User: The target is transcription termination factor NusB from Mycoplasmatota.

Target sequence: MKKQANQRSQYQIRYDRLTFIYQALLLDLNLDEIYQAISQLEDLKDQEFLTNWTGLINQVPTIVSTHLKESWSWNRLDYMIKALFNLVITEAKVLKTEKAILISQATKLIQEYGDLNSIKLVSAILNKVI

Starting minibinder sequence: MSEAAKFIAEKVRRAVEAAGGLKIAQKKLMVIVLKKYMKKNGIKSLKELAKYLYEDEKEAKEGLELLEQIFKDAQ

Predicted structure:
Amino acid sequence: MKKQANQRSQYQIRYDRLTFIYQALLLDLNLDEIYQAISQLEDLKDQEFLTNWTGLINQVPTIVSTHLKESWSWNRLDYMIKALFNLVITEAKVLKTEKAILISQATKLIQEYGDLNSIKLVSAILNKVI
Amino acid sequence: MSEAAKFIAEKVRRAVEAAGGLKIAQKKLMVIVLKKYMKKNGIKSLKELAKYLYEDEKEAKEGLELLEQIFKDAQ
């Protein structure tokens, strides 16, 4: 399929990146497997973004965990929520997208693919860490 | 099938076998992942996917049942 730069909405771009990260977490891919999957993506900006994400894979759980209540842990979060934190924290650090935009987009993604009860938790943590 | 492809197929098998514990929203995302995996590997049906993931015909039949349930639940 031919590369179509700038044809996707920002929501669709985030959705595509979310599903990539979700796949990596769900399948427990190691770093070499992630790089191989990235190299096969058609969109070069997706490749660049997800490569930057690989440098943050170990940081995201730590960043989120410092703001979880003691009864919660990173491992208790479902894979979609883990992927969402990876996506949004990476975008904030790499692309400097405004916090309000990122929280709005995260909320929309949860409304479509997540547990609605997670919105408060995700919003509260994102407000503190991005 | 290459060595790398065998490792990925094993991980996909494990995810399919564990999918009964996933919430509906997670199953929808899993179906999206499985469809992308199918497209990448030229697989056009769940029956073909089961045969691709499982070497043994009996295991492929059982795997097909799991795949069909995941896709049904994700609707």

All structures and binding outcomes here are computed predictions, and none has been measured.

With the starting binder as the template, how does alanine in place of its Val12 affect complex formation?

Model: Complex formation is predicted to be disfavoured. Val12, in the binder's first helix, rests against the target's Leu27, and the alanine variant has no reliable bound arrangement. A lone methyl group probably falls short of that leucine. The template, meaning the best design so far, keeps valine.

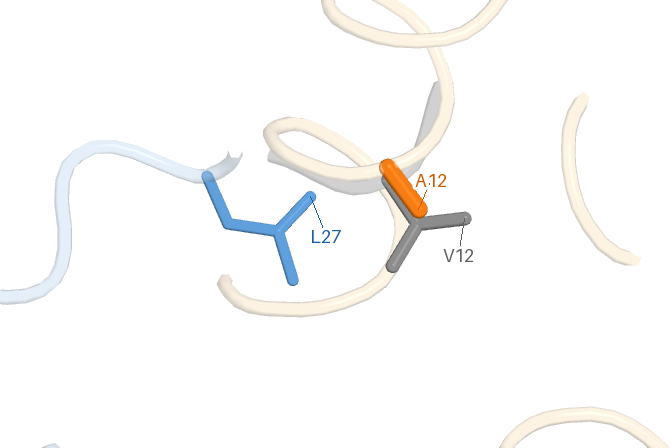
Alanine in place of Val12 beside target Leu27, with the old side chain gray, the new one orange and the target's residues blue. In every panel, a dashed line is a polar contact in that particular model; the description keeps to bonds found in a majority of the models.

User: Is tryptophan in place of Ala25 worth synthesizing if my goal is tighter binding?

Model: No, it is predicted to bind worse. Ala25, in the binder's second helix, lies against the target's Tyr113 and Gly114. With tryptophan, the binder's placement becomes uncertain. Glycine lets a partner come close to the backbone, so there may be too little room for an indole ring.

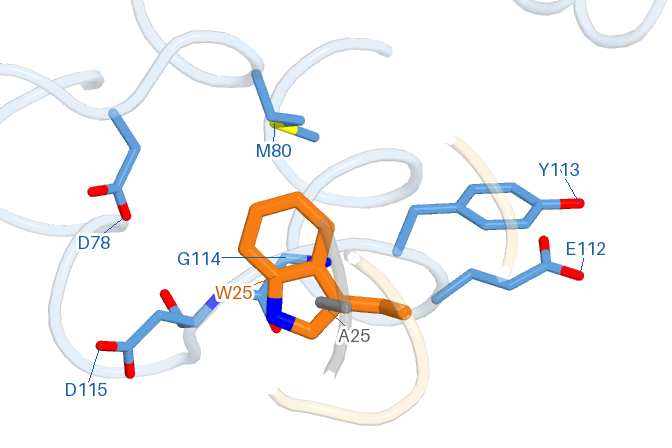
Tryptophan in place of Ala25, with target residues including Tyr113, Gly114 and Asp115.

User: Is phenylalanine in place of Ile32 better, worse or the same for binding?

Model: Worse, by prediction. Ile32, in the binder's second helix, only grazes the target's Tyr15, Thr19 and Tyr113. A larger residue can sometimes fill such a gap, but no convincing complex emerges here. The rigid ring may be the wrong shape for the space.

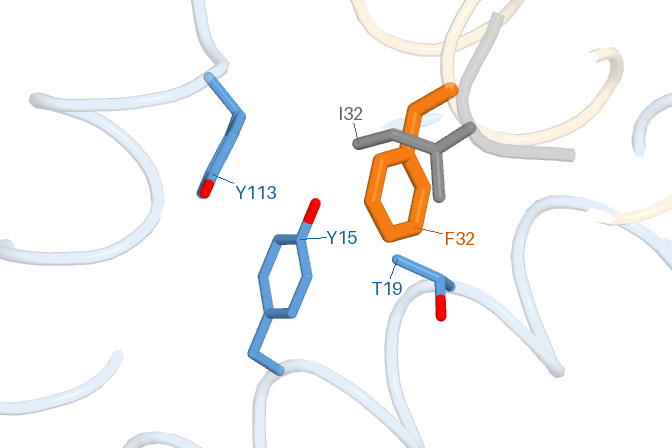
Phenylalanine in place of Ile32, near target Tyr15, Thr19 and Tyr113.

User: Does tyrosine in place of Lys23 make a stronger binder than the template?

Model: No, it is expected to be weaker. Lys23 reaches from a binder loop to form a salt bridge with the target's Asp115. Tyrosine is neutral, and the variant has no well-defined position on the target, which suggests that the positive charge matters.

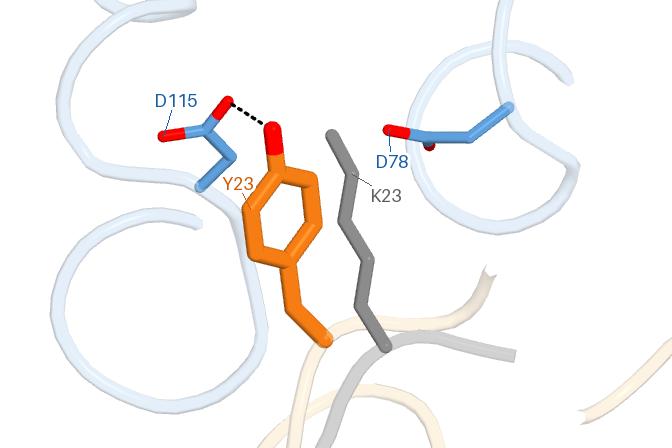
Tyrosine in place of Lys23, near target Asp78 and Asp115.

User: Any binding penalty or bonus from tyrosine in place of Lys11?

Model: A large predicted penalty. Lys11, in the binder's first helix, lies along the target's Leu27, hydrogen-bonds to the backbone of its Asp28 and forms a salt bridge with its Glu33. Lysine suits this spot, having a hydrocarbon stem and a charged tip. Tyrosine probably cannot play both parts, and the variant does not dock convincingly.

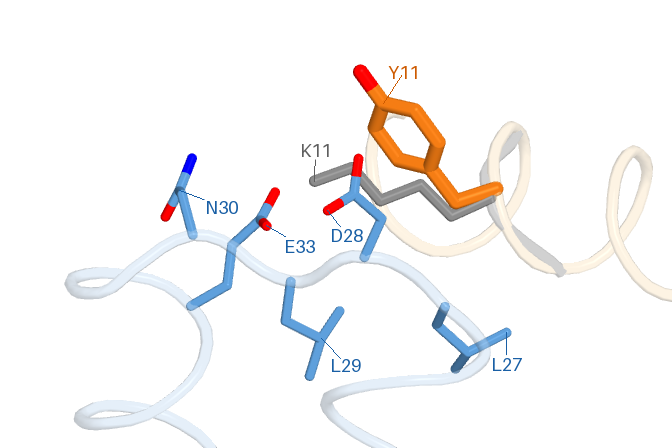
Tyrosine in place of Lys11, overlaid on the template's pose, with target residues including Leu27, Asp28 and Glu33.

User: What does histidine in place of Lys11 do to complex formation?

Model: It is predicted to be disfavoured, though less severely than with tyrosine. The bound arrangement is again uncertain. Histidine can donate a hydrogen bond, but it is shorter than lysine and mostly uncharged at neutral pH, so it likely makes a poor link between the target's Asp28 backbone and Glu33.

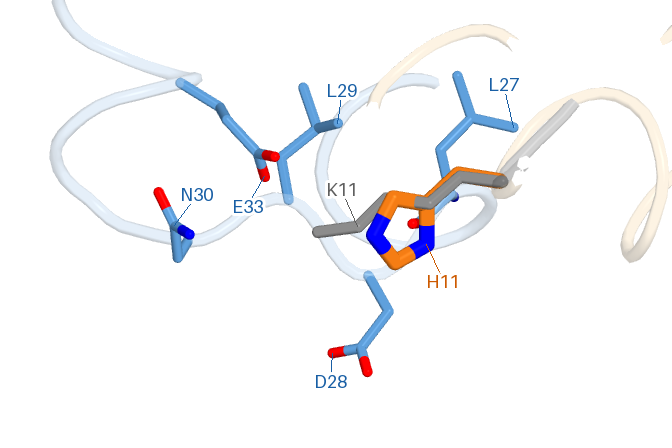
Histidine in place of Lys11, overlaid on the template's pose, with target residues including Leu27, Asp28 and Glu33.

User: For tighter binding, is leucine in place of Ala4 worth making?

Model: No, its predicted binding is far worse. Ala4, early in the binder's first helix, just brushes the target's Gln36, and the leucine variant cannot be placed reliably. Added bulk beside a polar residue may be unwelcome, but so faint a contact does not explain so large a loss.

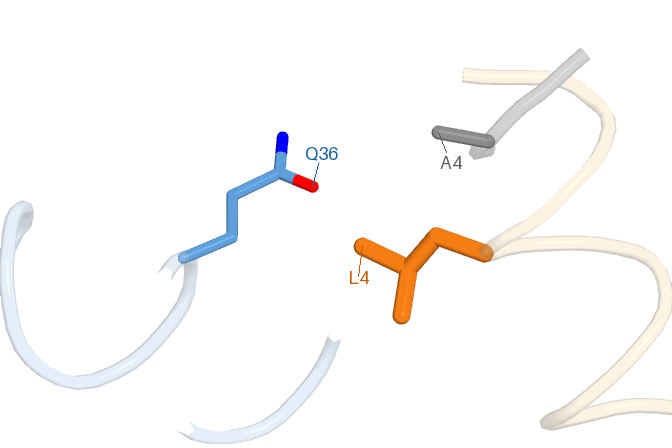
Leucine in place of Ala4, overlaid on the template's pose, near target Gln36.

User: How does glutamine in place of Met30 compare with the template: better, worse or the same?

Model: Worse, as modelled. Met30, in the binder's second helix, makes a nonpolar contact with the target's Leu26. Glutamine has a similar length, yet yields no clear binding mode. Its polar amide is presumably a poorer partner for leucine than methionine's oily end.

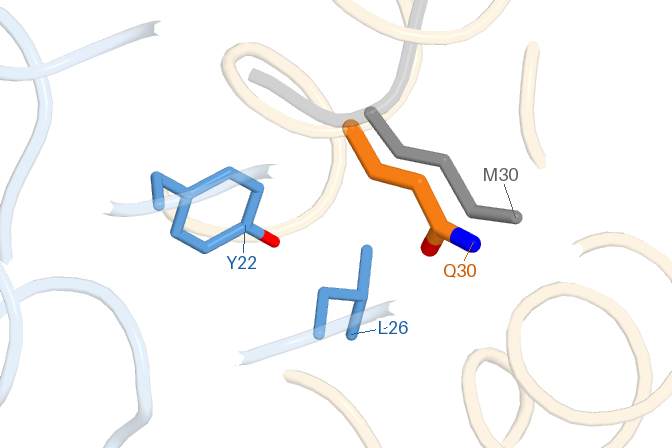
Glutamine in place of Met30, near target Tyr22 and Leu26.

User: Is the binder stronger with histidine in place of Val33?

Model: No, it is predicted to be far weaker. Val33, in the binder's second helix, nestles against the target's Tyr22 and Gln23. With histidine, the complex is poorly defined. A site that suits compact, nonpolar valine probably cannot accommodate a larger, polar ring.

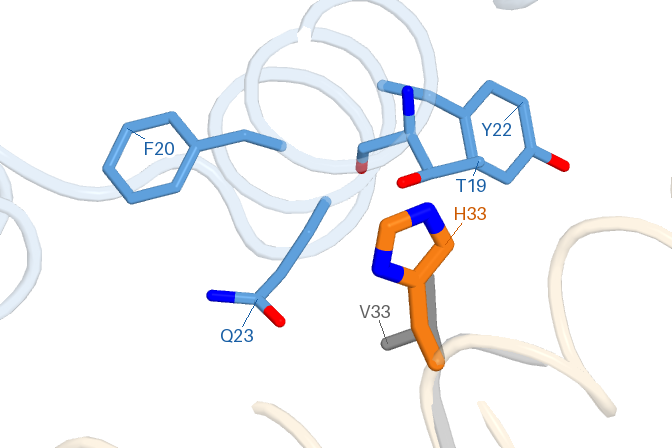
Histidine in place of Val33, overlaid on the template's pose, near target Thr19, Phe20, Tyr22 and Gln23.

User: Any cost or gain in binding from lysine in place of Ile8?

Model: A predicted cost. Ile8, in the binder's first helix, leans on the target's Glu33. Lysine could in principle pair with that glutamate, but there is no dependable structure to show it doing so. The binder's Lys11 already pairs with it, so the replacement may crowd positive charges while giving up nonpolar packing.

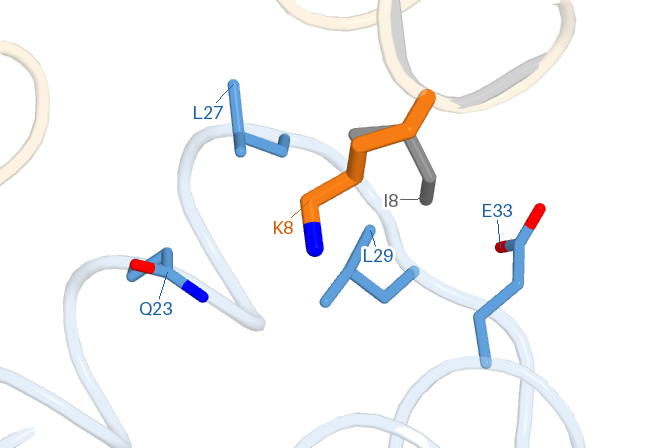
Lysine in place of Ile8, overlaid on the template's pose, near target Gln23, Leu27, Leu29 and Glu33.

User: Predict the effect of glutamate in place of the binder's Leu29 on complex formation.

Model: Complex formation is predicted to be strongly disfavoured. This second-helix leucine sits among the target's Tyr22, Met80 and Tyr113, and the glutamate variant finds no settled position. Burying a carboxylate among aromatic rings and methionine strips away its water without supplying a countercharge, which is the likely cost.

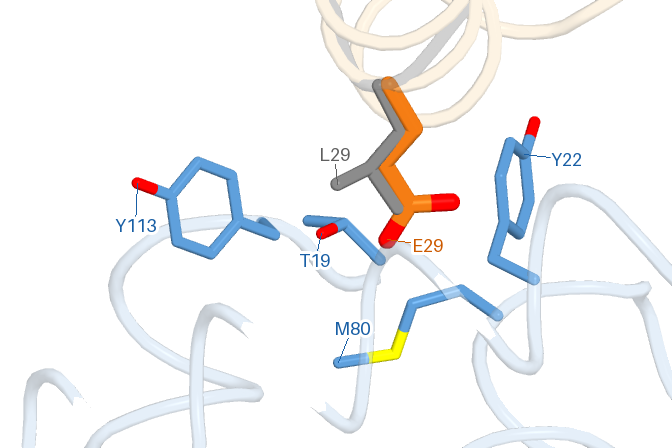
Glutamate in place of binder Leu29, overlaid on the template's pose, near target Thr19, Tyr22, Met80 and Tyr113.

User: Would lysine in place of Leu66 be worth synthesizing for tighter binding?

Model: Yes, likely worth it, as predicted binding is far better. Position 66 is in the binder's fourth helix, and neither leucine nor lysine there touches the target consistently, so the contacts do not explain the gain. An indirect effect on the binder's fold or overall charge is possible. Lys66 becomes part of the template.

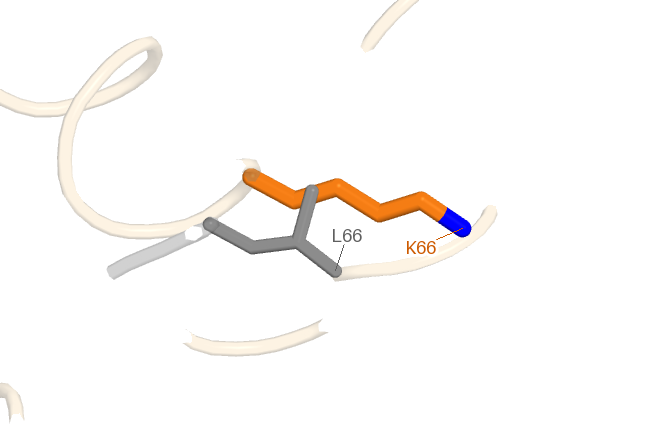
Lysine in place of Leu66, with no target residue close enough to be drawn.

User: On this new template, is lysine in place of Met30 better, worse or the same?

Model: Far worse, by prediction. The binder's Met30 still lies against the target's Leu26, whereas the lysine variant lacks a credible docking arrangement. Together with the glutamine step, this suggests that a long, flexible side chain is not enough and that its end needs to be nonpolar.

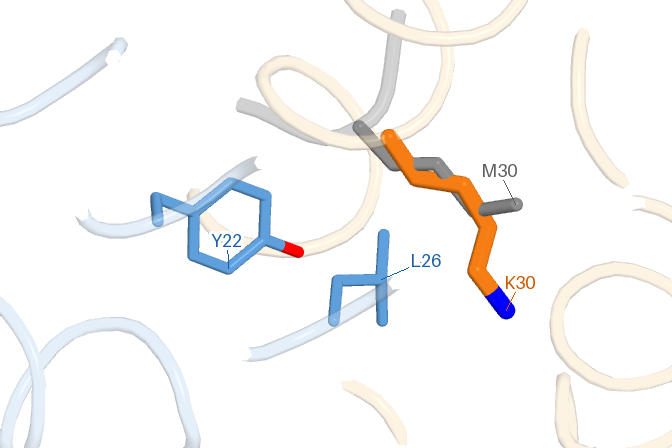
Lysine in place of Met30, near target Tyr22 and Leu26.

User: Does leucine in place of Ile8 give a stronger binder than the template?

Model: Yes, it is predicted to be stronger. Where isoleucine rests on the target's Glu33, leucine lightly touches the target's Leu27 and Leu29. Moving the side chain's branch point may suit these nonpolar neighbours, and leucine also favours helices more than isoleucine does, but such light contacts leave the cause open. The template now carries Leu8 and Lys66.

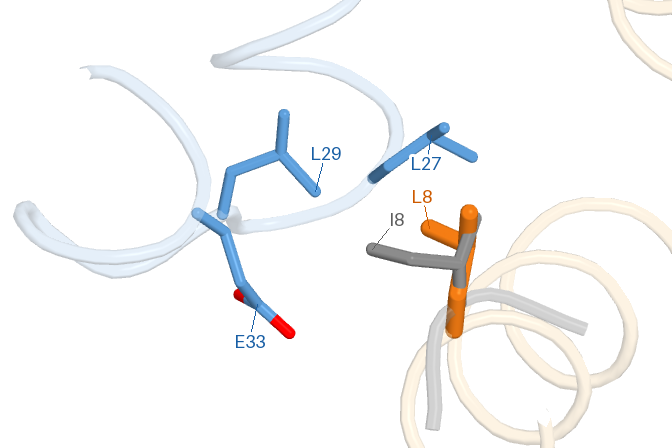
Leucine in place of Ile8, near target Leu27, Leu29 and Glu33.

User: Any binding penalty or bonus from tryptophan in place of Ala15?

Model: A large computed penalty. In the template, Ala15 of the first helix fits against the target's Leu26. With tryptophan, it is unclear how the proteins would meet. Where a methyl group already reaches the target, a bulky indole probably holds the surfaces apart.

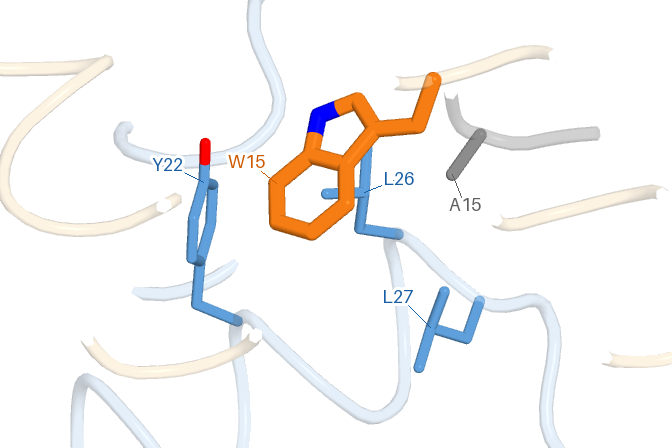
Tryptophan in place of Ala15, near target Tyr22, Leu26 and Leu27.

User: How does asparagine in place of Ala25 affect complex formation?

Model: It is predicted to leave complex formation about the same. The binder's Ala25 touches the target's Gly114 in this template. Asparagine keeps that contact, lies against the target's Tyr113 and hydrogen-bonds to its backbone. The new bond may only repay the cost of taking the amide out of water. The template keeps alanine.

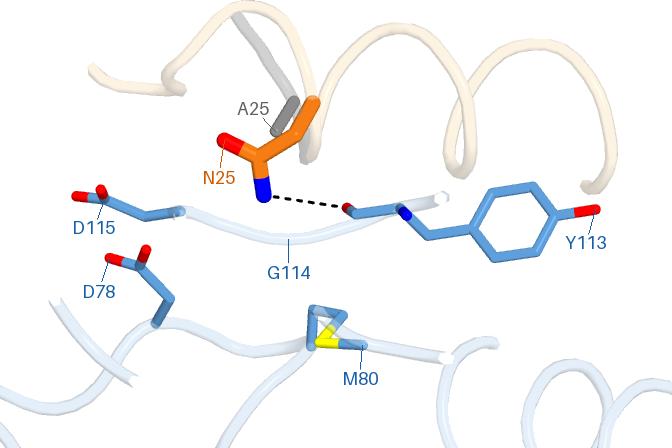
Asparagine in place of Ala25, with target residues including Tyr113 and Gly114.

User: Is alanine in place of the binder's Leu29 worth making for tighter binding?

Model: No, it is expected to bind far worse. Leucine fills the space among the target's Tyr22, Met80 and Tyr113, and trimming it leaves no trustworthy model of the complex. Alanine brings no charge yet, like glutamate, fares badly, so the site appears to need nonpolar bulk.

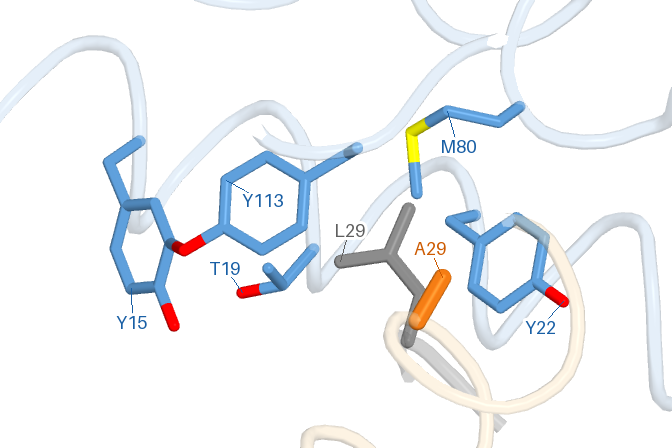
Alanine in place of binder Leu29, with target residues including Tyr22, Met80 and Tyr113.

User: Is aspartate in place of Gln26 better, worse or the same for binding?

Model: Better, according to the prediction. Gln26, in the binder's second helix, hydrogen-bonds through its backbone to the target's Tyr22 and rests against the target's Asp78. Aspartate keeps the backbone bond and adds side-chain hydrogen bonds to the target's Tyr22 and to the backbone of its Tyr79 and Met80. A short carboxylate is a good acceptor for backbone amides, and these bonds seem to outweigh the like charge of nearby Asp78. Asp26 joins the template.

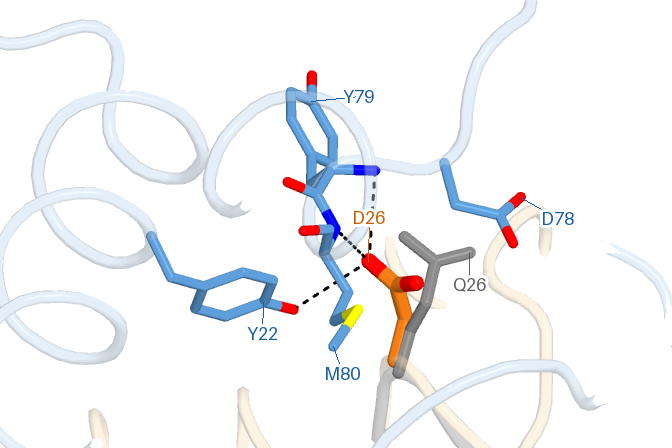
Aspartate in place of Gln26, near target Tyr22, Asp78, Tyr79 and Met80.

User: Which design is best overall?

Model: The one with leucine in place of Ile8, aspartate in place of Gln26 and lysine in place of Leu66. Its predicted binding is far better than the starting design's, and its interface is modelled with confidence.

Its sequence is: MSEAAKFLAEKVRRAVEAAGGLKIADKKLMVIVLKKYMKKNGIKSLKELAKYLYEDEKEAKEGLEKLEQIFKDAQ

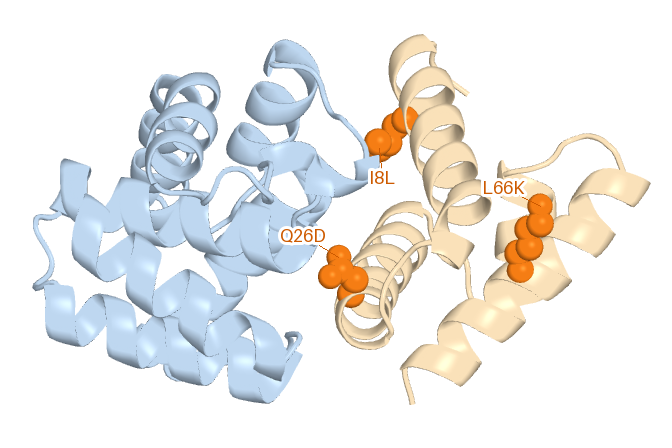
The whole final complex, with the target pale blue, the binder pale orange and the side chains that differ from the start as orange spheres.

User: What does this target want from a binder?

Model: The predictions favour a closely fitted nonpolar centre. On the binder's second helix, that means leucine at 29 against the target's Tyr22, Met80 and Tyr113, methionine at 30 against its Leu26, isoleucine at 32 against its Tyr15, and compact valine at 33 against its Tyr22 and Gln23. On the first helix, valine at 12 and alanine at 15 cover the target's Leu27 and Leu26, and leucine is the best residue tried at 8.

Around that centre, they favour well-placed charges. The binder's Lys11 pairs with the target's Glu33, its Lys23 pairs with the target's Asp78 and Asp115, and its Asp26 accepts hydrogen bonds from the target's Tyr22 and the backbone of Tyr79 and Met80. Lysine is also favoured at binder position 66, despite having no consistent contact.

They argue against larger side chains such as leucine at binder position 4, tryptophan at 15 or 25 and phenylalanine at 32, although 25 tolerates asparagine. They also disfavour shrinking 12 or 29, exchanging the lysines at 11 or 23 for aromatic residues, and putting polar or charged groups at 8, 29, 30 or 33.